Mutating a minibinder against a Hymenobacteraceae peptidyl-prolyl cis-trans isomerase

A phenylalanine stands out from a leucine-rich helix of the target, a Hymenobacteraceae peptidyl-prolyl cis-trans isomerase, and both helices of a 64-residue minibinder gather around it. The structures and binding effects described here are a model's estimates, not measurements.

Target: MQQLLKRSALWQLLLAFSFLLGLTSCGDEPDPYDPYANYDYEAQAKADDAMIQAYFKANNITDTVKTASGLYYKVLKPGTGAKPVAGQKVSVHYIGKLVQNEYVFDSSWKRVYPFEFQVGAGKVIKGWDEGLPLMQEGEKAILFIPSHLGYGPVGSYPSIPSGAPLMFEVDLLDIL

Starting binder: DPDSEAFSYEDMKLFRMLMRMGKSMYKRFLKMGLDDVRDAEVESFKKIMQKLMELLQKMAKAQQ

A model of the two together, with the target as the first chain:
Amino acid sequence: MQQLLKRSALWQLLLAFSFLLGLTSCGDEPDPYDPYANYDYEAQAKADDAMIQAYFKANNITDTVKTASGLYYKVLKPGTGAKPVAGQKVSVHYIGKLVQNEYVFDSSWKRVYPFEFQVGAGKVIKGWDEGLPLMQEGEKAILFIPSHLGYGPVGSYPSIPSGAPLMFEVDLLDIL
Amino acid sequence: DPDSEAFSYEDMKLFRMLMRMGKSMYKRFLKMGLDDVRDAEVESFKKIMQKLMELLQKMAKAQQ
Repeated sequence: MQQLLKRSALWQLLLAFSFLLGLTSCGDEPDPYDPYANYDYEAQAKADDAMIQAYFKANNITDTVKTASGLYYKVLKPGTGAKPVAGQKVSVHYIGKLVQNEYVFDSSWKRVYPFEFQVGAGKVIKGWDEGLPLMQEGEKAILFIPSHLGYGPVGSYPSIPSGAPLMFEVDLLDIL
Repeated sequence: DPDSEAFSYEDMKLFRMLMRMGKSMYKRFLKMGLDDVRDAEVESFKKIMQKLMELLQKMAKAQQ
């Protein structure tokens, strides 16, 4: 059900955008400024990692765990419960910041309710789908997310620029 | 600024930028297949579309 509703909404957005392309004559020509074309993912991953490492140095952060994908994870308050697995719904509070300048681009604390999502289902960025299964219920952690596990070459208008590494403080409140 | 509703050079610059970003995402989504697009990517594309529609409305008002 949710997948069918997501596809319908995305298809409608794509159809609407195709009308804009036709009206603006931006149709078939190659665009040398296409953020995905000629994007050097390896170079960007190295730059992201260097920025995260510089943040660690500037803030005396020394006990992170790095995964094979380039995600960094650090426990701030240990939990006592189980770790979520793919398919489970979780309830979290979080604060999301740009690593480059600590700008807060999103937070669940400014809302009435915690944020709930299904882990491993593509409901959140890749860094969260990888990071949440590392955490225990009741745990507070910080995730440092290279851009390829975040919003990639395009970023997320208006607050997240192209190729931006992210950090999230996440409170895993409940596995539902 | 004698008319705060005027469609500015900065508005046109933003419109062109968002069209480039949107075109990039549009092509990528079609290549990936719609089932493989993450909700965060859909939401990013939606924000671009919302701002594009806002700018088009502003342009229309500036021509009245």

That phenylalanine is target F17, part of a hydrophobic stretch from L10 to L21. The binder also reaches the target's loops around Y36, G122 and Y157. Each round mutates the parent, the best design so far, and is judged against it.

The first round, V37->Q/A40->L, is predicted to be severely damaging, and no reliable complex emerges. In the parent, loop residue V37 rests on target L10, and A40 of the second helix lies against target Y151. Polarity at the former or bulk at the latter could be responsible.

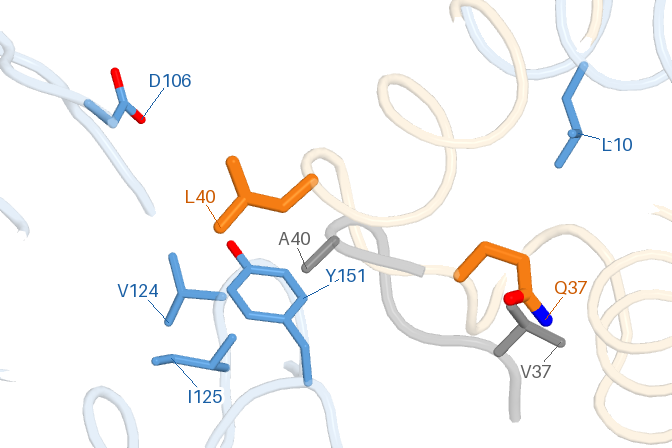
V37->Q/A40->L near target L10, V124 and Y151, with old side chains gray, new ones orange and target residues blue. These views use one predicted model apiece and draw its polar contacts as dashes; some don't hold up in repeat predictions, and the text doesn't count them.

F15->K/R38->H/V42->W is computed to be highly unfavorable, again without a dependable pose. The parent's F15 touches target T24 and its V42 touches target L10, while R38 forms a salt bridge with target D129. Histidine is shorter and mostly neutral, a poor replacement in that bridge, although the added charge at 15 or bulk at 42 may also matter.

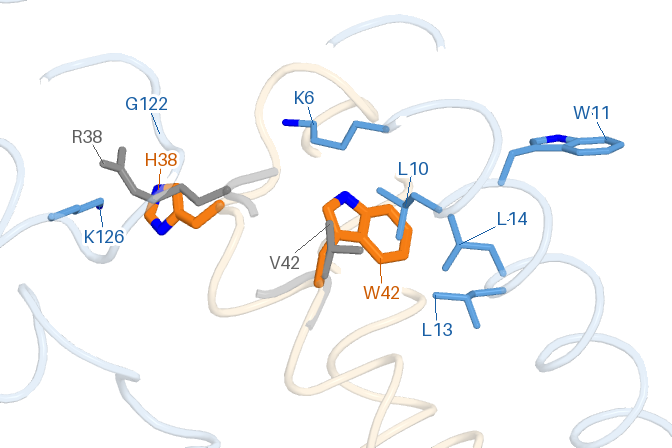
R38->H/V42->W overlaid on the parent's pose, near target L10, G122 and K126.

Round 3 tests D39->M/F45->Y, which is predicted to be damaging. In the second helix, M39 keeps the backbone hydrogen bond to target G122 but cannot form aspartate's salt bridges to target K6 and K123. Y45 retains the packing on target L13, L14 and F17, though it brings a hydroxyl to a nonpolar surface.

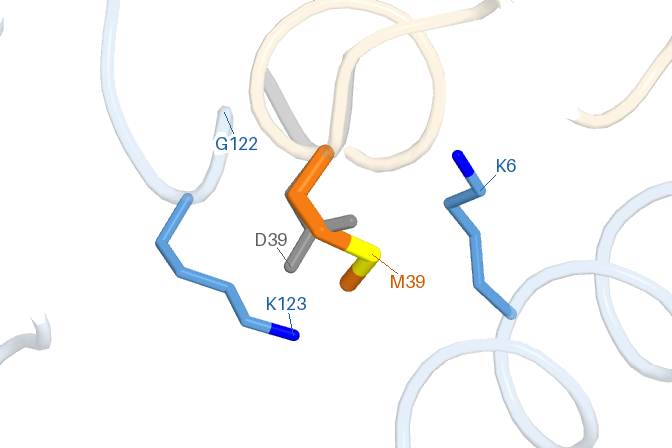
D39->M with target K6, G122 and K123.

The computed effect of K23->F/S44->T/K51->A is unfavorable. In the first helix, F23 still lies on target F17 and L21 but lacks lysine's hydrogen bonds to the backbone of target C26 and G27. T44 preserves the bond to target S156, and A51 still meets target Y157. The missing amine at 23 is a plausible cause, though it is not tested alone.

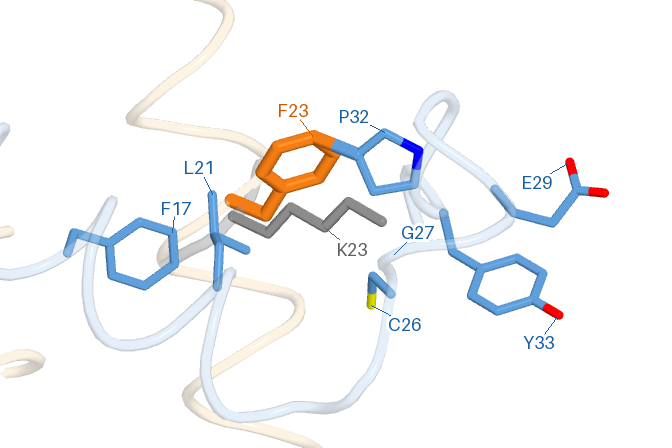
K23->F with target F17, L21, C26 and G27.

R20->E/R28->Q/D35->E follows and is predicted to be strongly damaging. The first helix's R20 only grazes target D31 and Y33, whereas E20 presses against them, putting two negative charges together. Q28 largely withdraws from target Y36, and E35 in the loop loses the salt bridge to target R7. Each change could contribute.

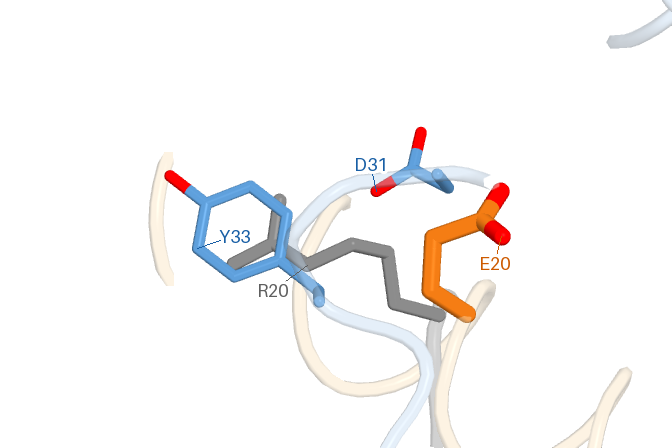
R20->E beside target D31 and Y33.

For L18->H/G22->P, the computed result is very unfavorable, with no trustworthy placement of the binder. The parent's L18 leans on target Y157, and its G22 sits just at the edge of target F17. Histidine makes the first contact more polar, and proline probably disrupts the first helix.

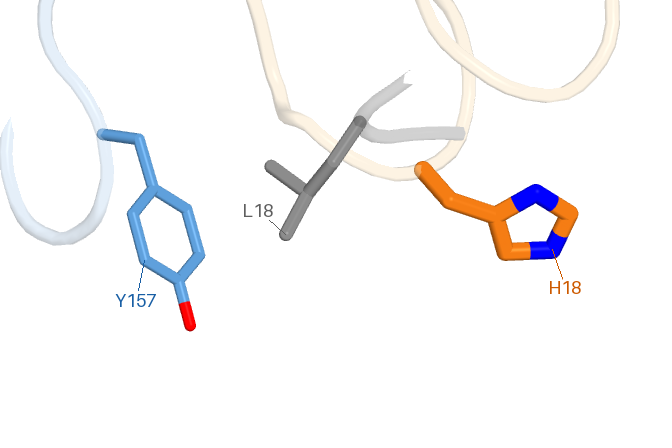
L18->H overlaid on the parent's pose, next to target Y157.

Round 7, M21->K/S24->F, is predicted to be advantageous and supplies the new parent. Both positions lie in the first helix. M21 only packed on target V154; K21 keeps that contact, adds packing on target Y36, and hydrogen-bonds to Y36 and the V154 backbone. F24 gives up serine's hydrogen bond to target D34 but spreads across target Y36, P153 and V154. Together they appear to tie two target loops to the binder, with the ring covering nonpolar surface and the amine finding polar partners.

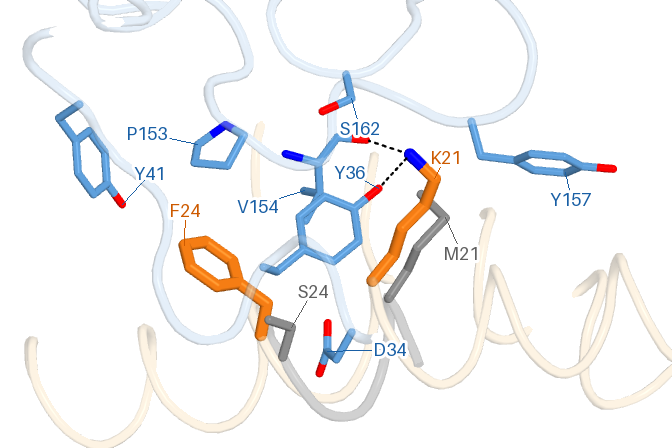
M21->K/S24->F among target D34, Y36, P153 and V154.

L18->V/M19->A is computed to be markedly unfavorable. V18 still reaches target Y157, but shortening M19 removes its packing on target F17 and L20, leaving only L21. Binder Y26 also loses touch with target L21. Thinner coverage of the hydrophobic helix is a likely explanation, and valine is also a poorer helix former than leucine.

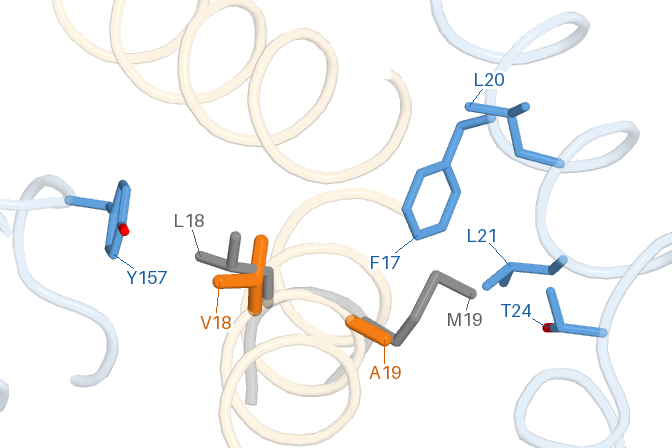
L18->V/M19->A with target F17, L20, L21 and Y157.

In round 9, Y26->A/R38->Q/D39->E is predicted to be heavily damaging. The first helix's Y26 spans target L14, F17, S18 and L21, while alanine touches only F17. Q38 keeps the hydrogen bond to the target V124 backbone but loses the D129 salt bridge. E39 still pairs with target K123, yet lets go of K6 and the G122 backbone. Packing and charge pairing erode together, so the blame cannot be assigned.

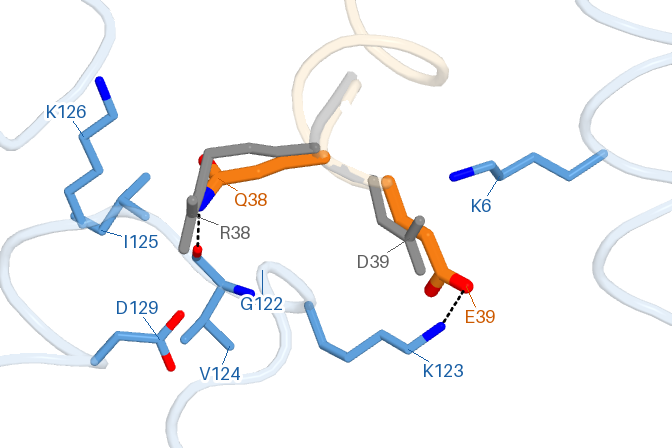
R38->Q/D39->E with target K6, G122, K123 and D129.

The combination L34->V/V42->A/M53->F is computed to be favorable and is carried forward. In the loop, V34 stays on target L10 and W11 but drops leucine's contacts with R7 and L14. In the second helix, A42 keeps target L10 and adds L5, while F53 brushes target A16 where methionine had no lasting partner. Smaller side chains may let the target helix settle differently, but the contacts do not clearly explain the gain.

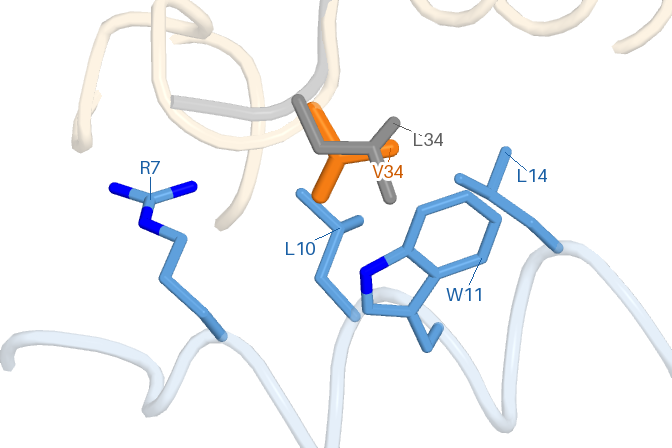
L34->V with target R7, L10, W11 and L14.

R20->H/Y26->K is predicted to be tolerated, with little net change, so the parent stays. R20 by now forms a salt bridge with target D31; H20 forgoes it and packs on target D34, P35 and Y36. K26 lays its aliphatic chain on target L14 and F17 and hydrogen-bonds to S18. This suggests that a long side chain can substitute for the ring at 26.

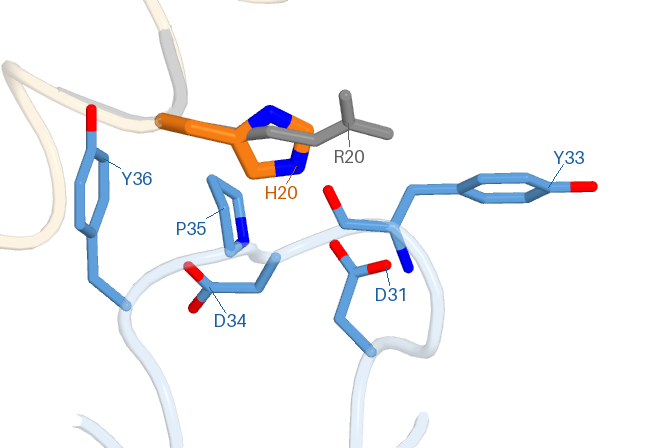
R20->H with target D31, D34, P35 and Y36.

With G22->V/K23->I/F24->T, the prediction is severely damaging and the pose uncertain. The mutations remove the amine that bonds to the target C26 backbone and the ring that covers target Y36, P153 and V154. They also put three consecutive beta-branched residues into the first helix, which may destabilize it near target F17.

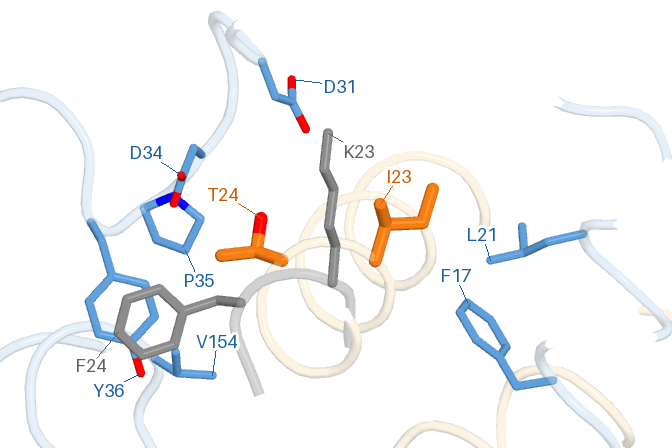
K23->I/F24->T near target F17, L21, Y36 and V154.

Round 13 introduces K21->R/K27->M/M49->H and is computed to be strongly unfavorable. R21 reproduces most of lysine's contacts but misses a hydrogen bond the parent makes to target S162. Position 27 has no stable partner before or after. In the second helix, H49 bonds to the target L13 backbone and keeps L13 and F17 packing, but loses A16. A polar ring on this hydrophobic face may be costly, though the modest contact changes do not fully account for so large a drop.

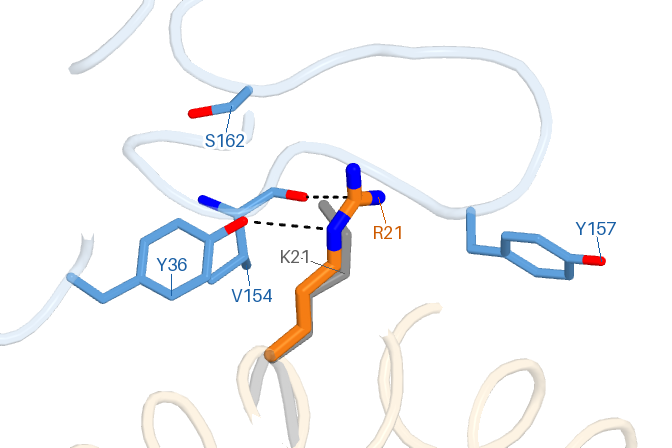
K21->R with target Y36, V154 and S162.

R20->Q/F29->I/K47->R is computed to be roughly neutral and is not retained. Q20 replaces the salt bridge to target D31 with a hydrogen bond, I29 preserves packing on target L10 and L14, and R47 gains a bond to target S156. Binder K23 meanwhile loses its hold on target L21 and C26, so gains and losses may cancel. As in round 11, a positive charge at 20 seems dispensable.

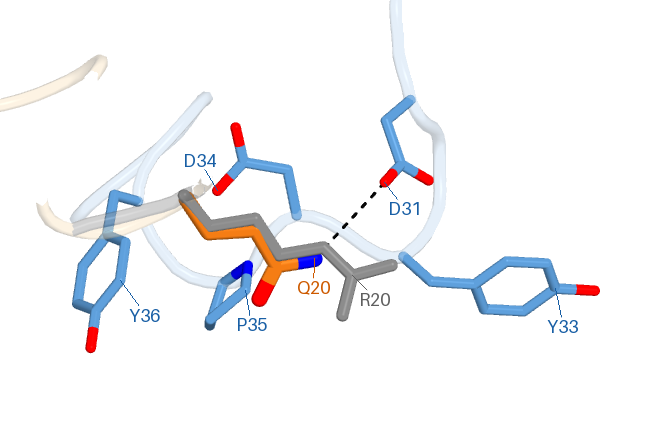
R20->Q with target D31, D34 and Y36.

The predicted effect of G22->F/K23->D/A40->L is highly damaging, and the binder finds no convincing position. Phenylalanine adds bulk beside target F17, as leucine does beside target Y151. Aspartate has neither lysine's nonpolar reach over target F17 and L21 nor its amine for the C26 backbone. Every variant enlarging G22 or A40 lacks a reliable pose, which hints at tight spaces, although each carries other mutations.

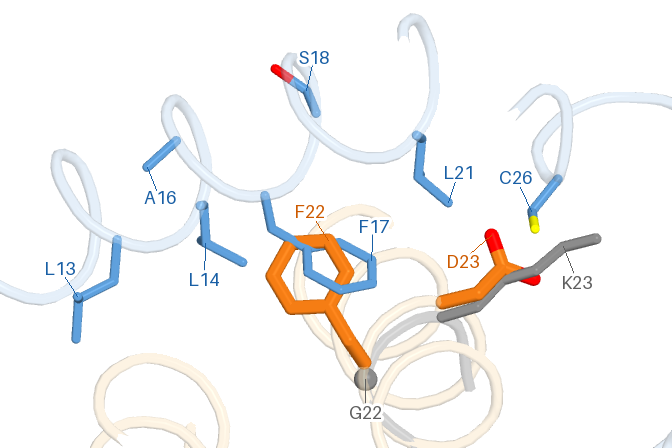
G22->F/K23->D overlaid on the parent's pose, near target F17, L21 and C26.

F24->Y/E43->M/L52->Y is computed to be unfavorable. Y24 keeps the packing on target Y36, P153 and V154 and adds a hydrogen bond to target Y41. In the second helix, M43 settles on target Q3, which glutamate only skimmed, and Y52 extends from target F17 to L20. Binder K21 loses its bond to target S162, but otherwise the contacts offer little reason for the decline.

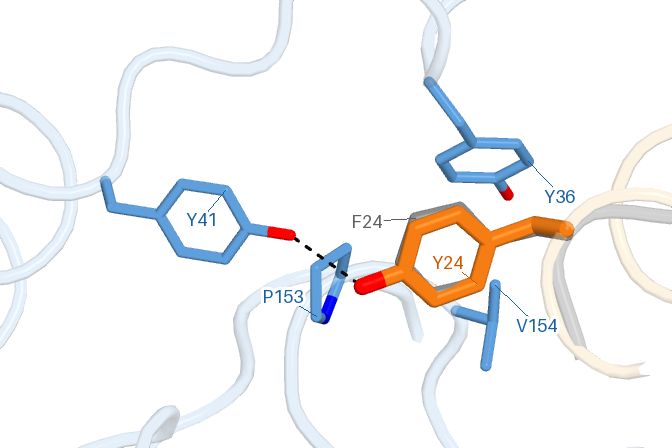
F24->Y with target Y36, Y41, P153 and V154.

The best design is the product of round 10, carrying M21->K/S24->F/L34->V/V42->A/M53->F. Its interface is modelled with confidence, and it is predicted to be highly advantageous relative to the start.

Final binder: DPDSEAFSYEDMKLFRMLMRKGKFMYKRFLKMGVDDVRDAEAESFKKIMQKLFELLQKMAKAQQ

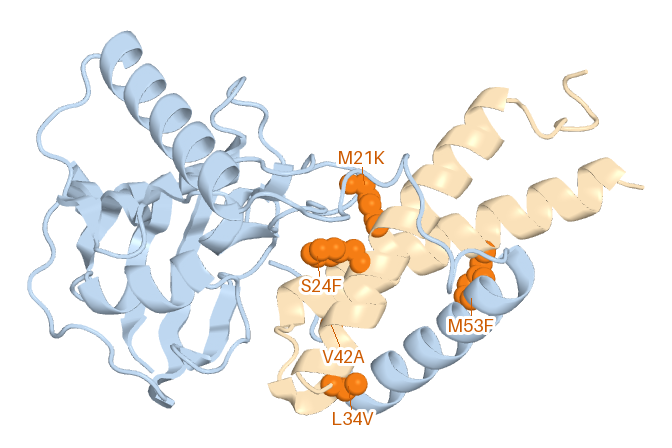
The final complex, with the target pale blue, the binder pale orange and side chains that differ from the start as orange spheres.

The predictions favor a binder that covers the target's hydrophobic helix and holds the neighboring loops, though grouped mutations make each positional preference an inference. Binder M19, F45 and M49 supply nonpolar packing around target F17, supported by a long side chain, tyrosine or lysine, at 26. Near target L10, compact V34 and A42 suit the site, and position 29 accepts phenylalanine or isoleucine. K21 and F24 together engage target Y36 and V154, with L18 on target Y157. The favored polar anchors are K23 for the target C26 backbone, R38 for target D129 and D39 for target K123. Position 20 accepts arginine, histidine or glutamine. The predictions argue against an acid there beside target D31, against enlarging G22 or A40, and against shortening M19 or placing polar rings at 45 and 49 on the target's hydrophobic face.